# Design review: a minibinder against a GIY-YIG nuclease family protein

The starting design is a 93-residue minibinder that rests two helices and a loop against a GIY-YIG nuclease family protein from Hyphomicrobiales.

Target sequence: MDWSEFTAVADMKVTGDGNGIHVSITDVVSAQLTETVYVWLDGSGNALRIGTSKPKVSKRLLQYNRYINKALAGLGGGTPLWEANAWLDLVREQTLTAVVHQPPEIATVAGMVRPHLDIERLLIQQLNPRLNRSRR

Starting design: SERAEELSQAFLRVMIQGRNALGDIADATSDPRRKREARELRRAASRARSPEQLESVARASLAERSFGGLSDGNRRRLREFLEAVQELLRRLQ

The predicted pose of the binder on its target:
Amino acid sequence: MDWSEFTAVADMKVTGDGNGIHVSITDVVSAQLTETVYVWLDGSGNALRIGTSKPKVSKRLLQYNRYINKALAGLGGGTPLWEANAWLDLVREQTLTAVVHQPPEIATVAGMVRPHLDIERLLIQQLNPRLNRSRR
Amino acid sequence: SERAEELSQAFLRVMIQGRNALGDIADATSDPRRKREARELRRAASRARSPEQLESVARASLAERSFGGLSDGNRRRLREFLEAVQELLRRLQ
């Protein structure tokens, strides 16, 4: 796994009142990349969550603000409360970093494809990220 | 190989360390010149593709003129960033 092919694009930090999370974009150029794999990392560089984004990766990463904070506020949504609490516990102790990779297109019998979904699957298998195991 | 994976992981950890130190400097200052320079150096760290590029960022950070008057803690974090890059480079030899 060659991390030098990834670029840091966002931070997740605890909010000022300590009870929520806040994702901010730190590299506006990389944030516009499409068909990407992203990884949330802890302060030591351990993979916490691997995902993909077909549209601009910033759109996907900023959704973490809404989904996690809605769950923390008891308003439901797609993020289970135990997962939202895990994110909150992590950001109370450290800044989390999102890194992004846009794979090159490859030729197939069906035309050119960018294999971001296959890369996501392989990375989840290789790294077994703590918050990907939480798919309930 | 296992060694190559360990070195790639170490690269990532050092990049995050430097990136976070520079981000905290940018967030803590009201000086627009210092804020801008810290963010530019953070971006350079974020885009680094090799330990040599990270070393260039770390050395530039310690030499940055708008960083005069940083707290002892922040200056220590920049020195630690350079030292971590230098250790990573030593492991590659």

On the binder's first helix, L12 and I16 lie against target L41 and the adjoining loop, while R19 and D27 form salt bridges with target D11 and K13, respectively. The second helix meets the target strand at A8, and the following loop reaches target S4, F6 and T7. All structures and changes in binding described here are computed, and none has been confirmed by measurement.

## The first helix near target T95 and K13

For binding to the target, N20R is predicted to be very harmful. Binder N20 only grazes target T95 and T97, and with arginine there the complex cannot be modelled with confidence. The site may lack room for a long charged side chain, though such light contacts do not establish a cause.

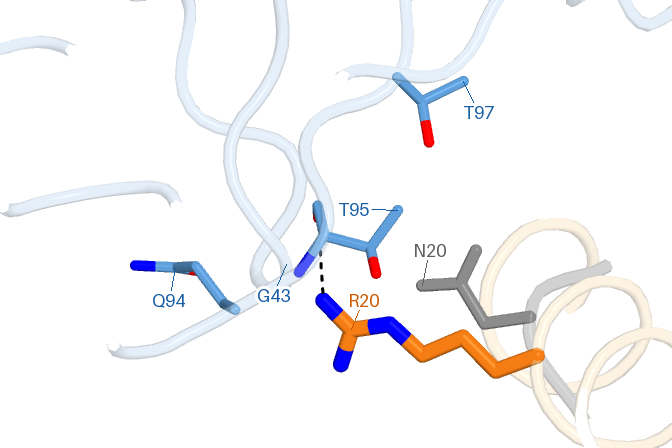
N20R beside target G43, Q94, T95 and T97, with the old side chain in gray, the new one in orange and target residues in blue. Only one of the repeated predictions is pictured each time, with dashes for its possible hydrogen bonds; the discussion ignores those that don't recur across predictions.

The D24M variant's engagement with the target likely fades sharply. Binder D24 brushes target K13, whereas methionine finds no lasting contact. An acidic group near that lysine may help even without a salt bridge. The starting design remains the parent.

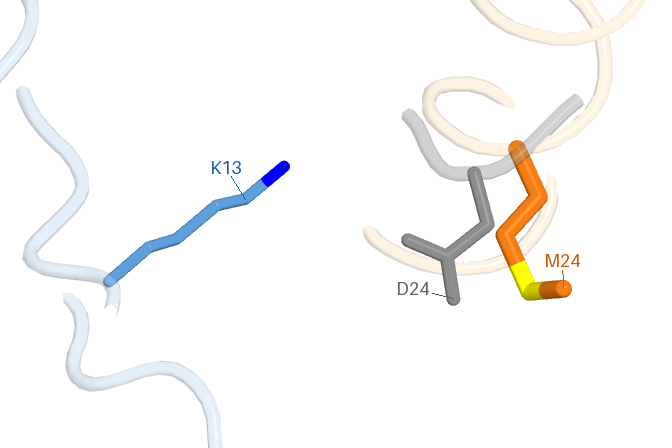
D24M beside target K13.

## Both helices along the target's strands and loops

The S46G variant is expected to bind the target more avidly than the parent. Binder S46, on the second helix, rests against target A8 and shares a backbone-to-backbone hydrogen bond with it. Glycine gives up the packing but keeps the bond, and losing the side chain may let the backbones meet more comfortably. This variant becomes the parent.

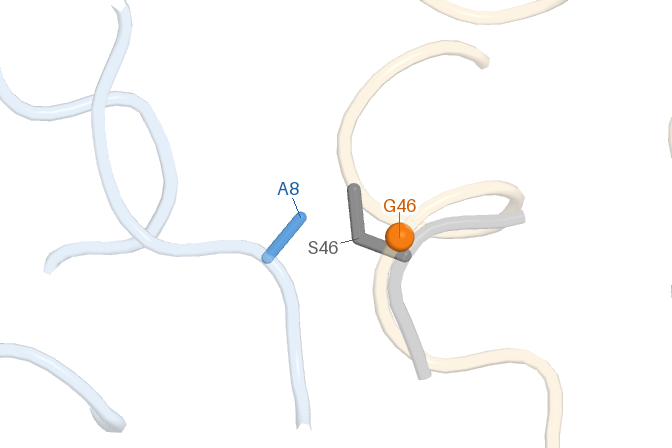
S46G beside target A8.

With R42Y, modelled binding is much weaker than the parent's. In the parent, R42 on the second helix forms a salt bridge with target D11 and lies against target T26. The tyrosine variant has no reliable placement, plausibly because a neutral, rigid ring cannot reproduce that charge pairing.

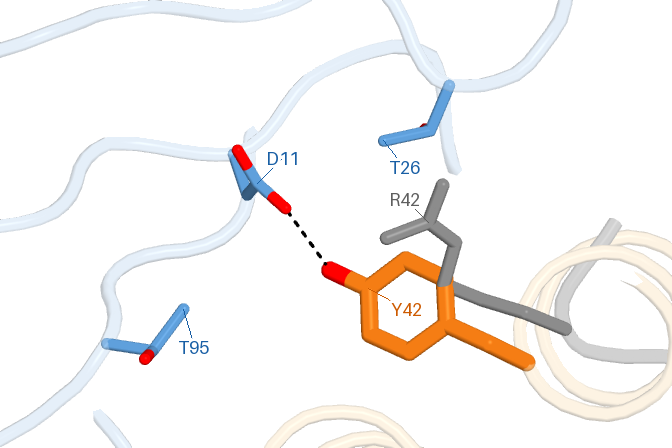
R42Y with target D11, T26 and T95.

Q9A is predicted to be harmful to binding. Binder Q9, early in the first helix, hydrogen-bonds to target W3 and the backbone of target G45. Alanine has no side-chain amide to make these bonds and holds no stable contact. Binder M15 also loses its packing against target A8, suggesting that the effect spreads along the helix.

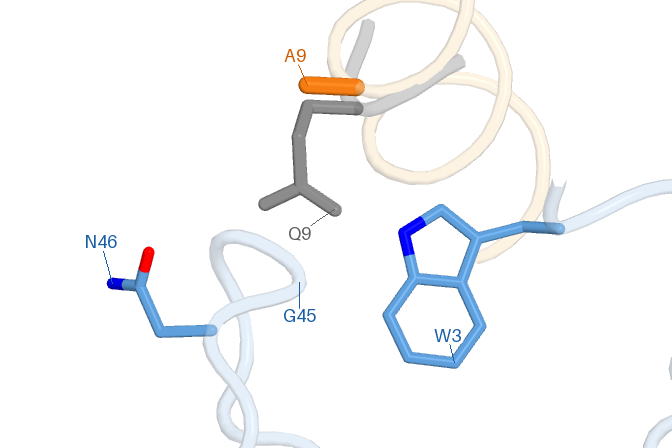
Q9A with target W3, G45 and N46.

Engagement likely fades markedly with D27Q, on the binder's first helix. The salt bridge from binder D27 to target K13 becomes a hydrogen bond from a neutral amide. Since glutamine still reaches the lysine, the negative charge appears to be what matters.

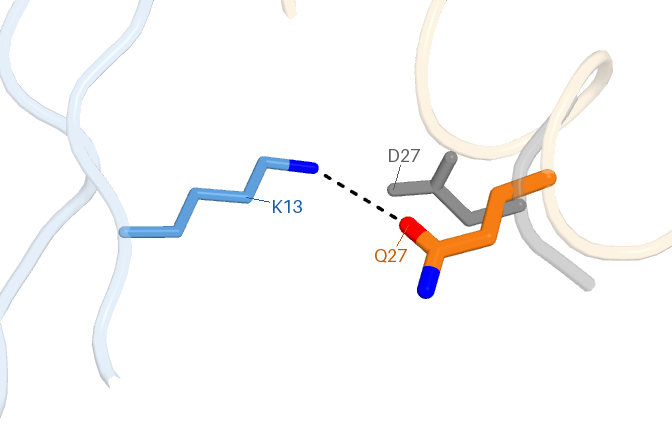
Binder D27Q beside target K13.

The G46F variant is expected to bind far less avidly than the parent. Binder G46 makes the backbone hydrogen bond to target A8, and with phenylalanine no convincing complex emerges. Glycine fares better than serine and far better than phenylalanine, consistent with a close backbone approach that leaves little room for a side chain.

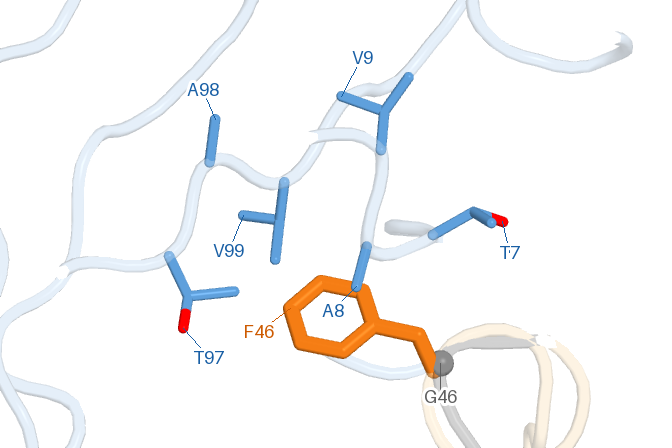
G46F laid onto the parent's pose, with target T7, A8, V9 and T97 to V99.

For R47H, computed binding is much weaker than the parent's. Binder R47, on the second helix, forms a salt bridge with target D27. Histidine hydrogen-bonds to that aspartate and packs against it and target T7, while binder M15 loses contact with target A8. The new contacts of a shorter, mostly neutral side chain apparently cannot make up for the charge pair.

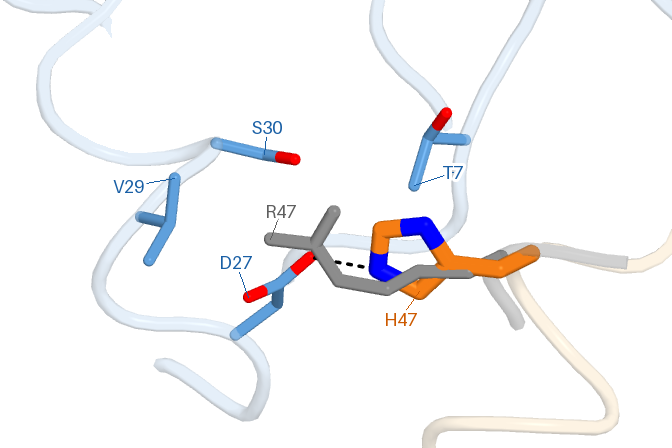
R47H with target T7, D27, V29 and S30.

## The binder's loops and the middle of the first helix

R49F is predicted to do great harm to binding. In the parent, loop residue R49 hydrogen-bonds to target T7 and the backbone of target S4. Phenylalanine has no side-chain donors, which may explain why this variant's position on the target is uncertain.

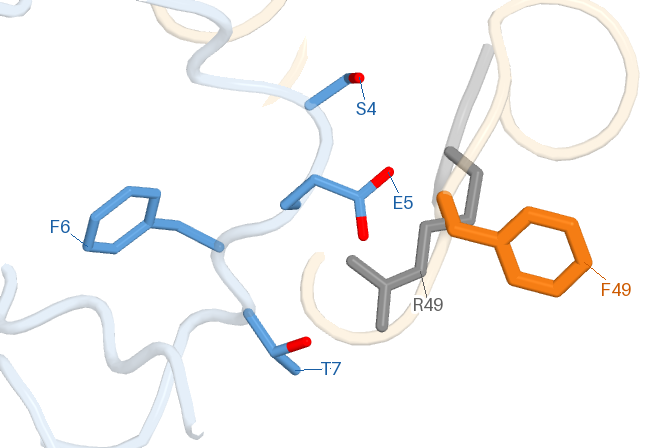
R49F with target S4, E5, F6 and T7.

The I16A variant's hold on the target likely weakens greatly. Binder I16 nestles against target L41, G43 and T97, and the alanine variant yields no dependable binding arrangement. A methyl group is probably too small to fill the space that isoleucine occupies.

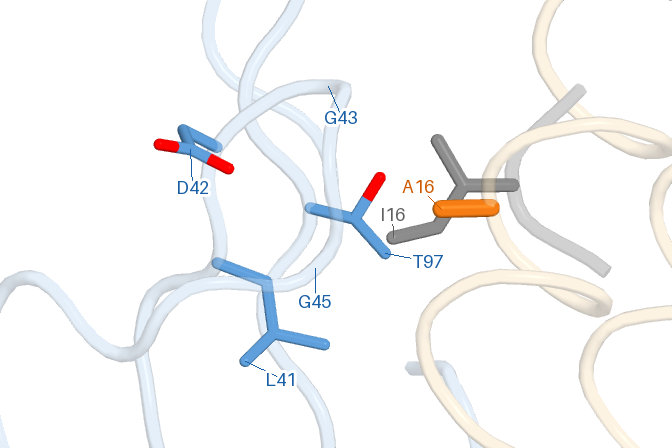
I16A with target L41, D42, G43, G45 and T97.

G23A is expected to make the binder far less avid than the parent. Binder G23, on the first helix, has no persistent target contact, yet adding a methyl group leaves the complex unresolved. The contacts do not explain this, although crowding near target D11 and K13 is possible. The parent still carries S46G alone.

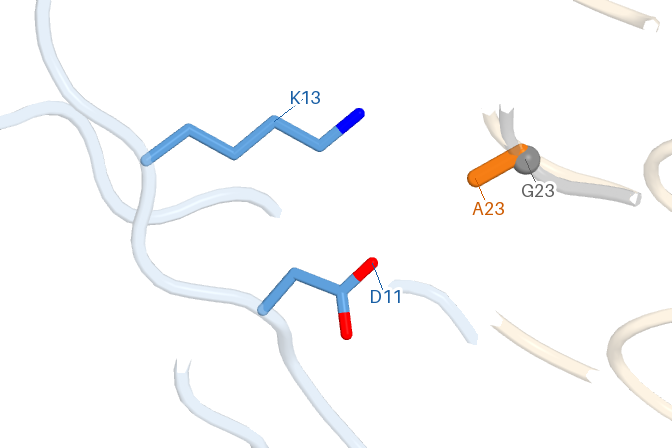
G23A laid onto the parent's pose, with target D11 and K13.

With L70I, modelled binding is stronger than the parent's. Neither leucine nor isoleucine at this binder loop position touches the target consistently, so direct contacts cannot account for the gain. Isoleucine branches closer to the backbone and may alter the loop's shape or internal packing. The replacement is kept, making S46G+L70I the parent.

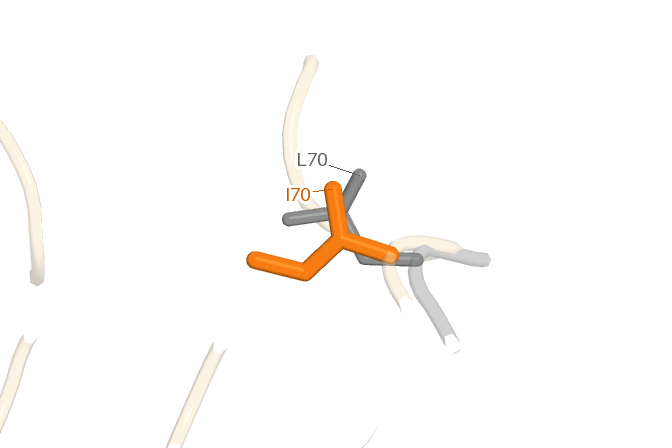
L70I in a binder loop, with no target residue close enough to be drawn.

For binding to the target, I16V is predicted to be very damaging. In this parent, I16 packs against target L41 and G43, but valine reaches only G43. Binder Q9 also loses its hydrogen bond to target W3, and binder F11 and L12 lose their packing against target S4 and G45, respectively. Together with I16A, this suggests that isoleucine's full length helps seat the first helix.

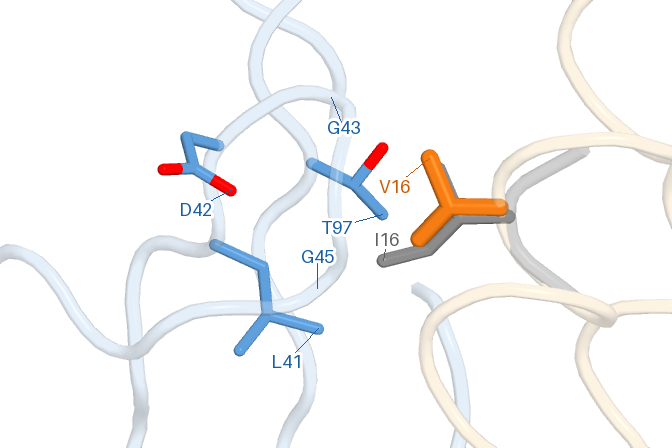
I16V with target L41, D42, G43, G45 and T97.

The A48P variant's engagement likely falls steeply. Binder A48, in the loop after the second helix, only skims target S4, and the proline variant cannot be placed reliably. Proline restricts the backbone and removes its amide hydrogen, so it may displace the binder's neighboring R47 and R49.

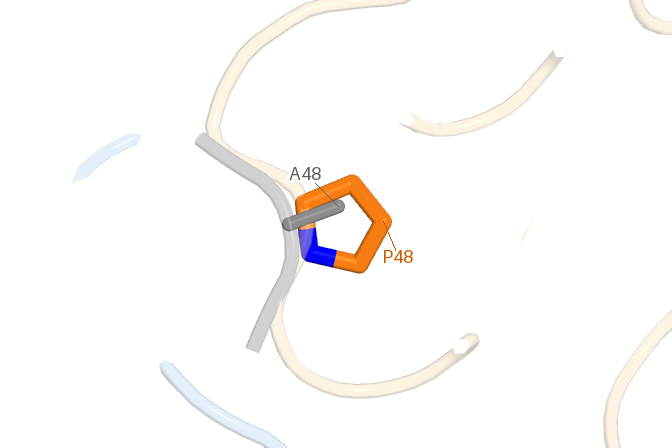
A48P in a binder loop, with no target residue near enough to be shown.

R49F, now made on S46G+L70I, is expected to leave the binder far less avid than the parent. Here binder R49 hydrogen-bonds to target T7 and the backbones of target S4 and F6. Phenylalanine again gives no trustworthy complex, which supports a need for hydrogen-bond donors in either background.

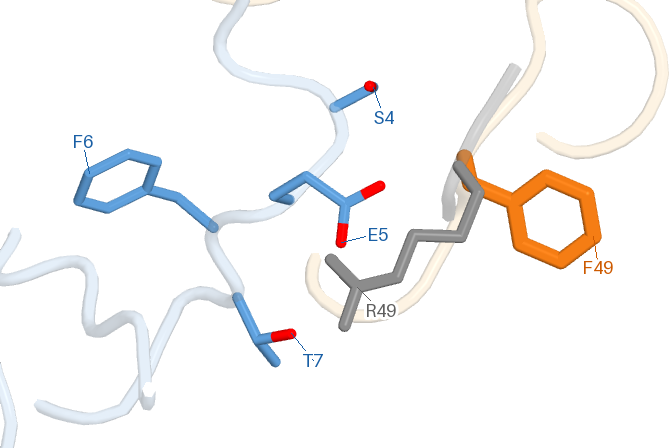
R49F with target S4, E5, F6 and T7 alongside.

For N20D, computed binding is much weaker than the parent's. Binder N20 still touches target T95 and T97 only lightly, yet the similarly sized aspartate leaves the binding mode undefined. Bulk alone therefore cannot explain both this result and N20R. The position may prefer a neutral side chain to either charge.

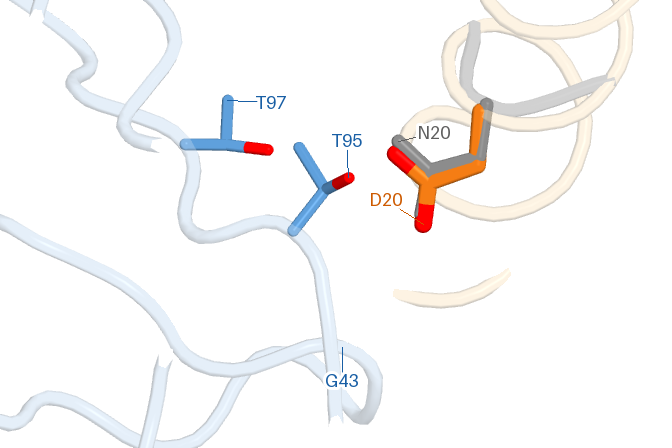
N20D laid onto the parent's pose, with target G43, T95 and T97.

## The whole interface

The best design overall is S46G+L70I. It is predicted to bind far better than the starting design, and its interface is modelled with confidence.

Final design: SERAEELSQAFLRVMIQGRNALGDIADATSDPRRKREARELRRAAGRARSPEQLESVARASLAERSFGGISDGNRRRLREFLEAVQELLRRLQ

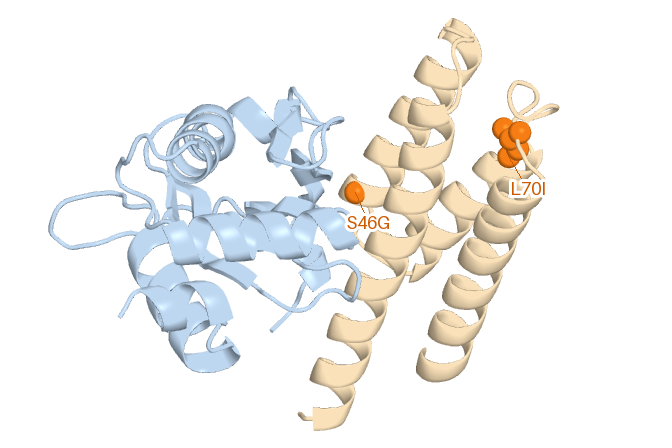
The final complex, with the target in pale blue, the binder in pale orange and the replacements S46G and L70I as orange spheres.

The predictions favor a binder that combines snug nonpolar packing with matched charges. On the first helix, L12 and a full-length I16 cover target L41 and its adjoining loop, while the Q9 amide bonds to target W3 and G45. Binder R19 and R42 pair with target D11, binder R47 with target D27, and binder D27 with target K13. Binder R49 supplies hydrogen bonds to target S4, F6 and T7. The roles of L12 and R19 rest on modelled contacts alone, since neither is varied.

Within the binder, the predictions also favor glycine at 46, where the backbones meet, along with glycine at 23, neutral asparagine at 20, aspartate at 24 and isoleucine at 70. They argue against neutralizing the salt bridges, shortening I16, removing the hydrogen-bonding groups at 9 or 49, adding bulk at 23 or 46, placing a charge at 20, or putting proline at 48.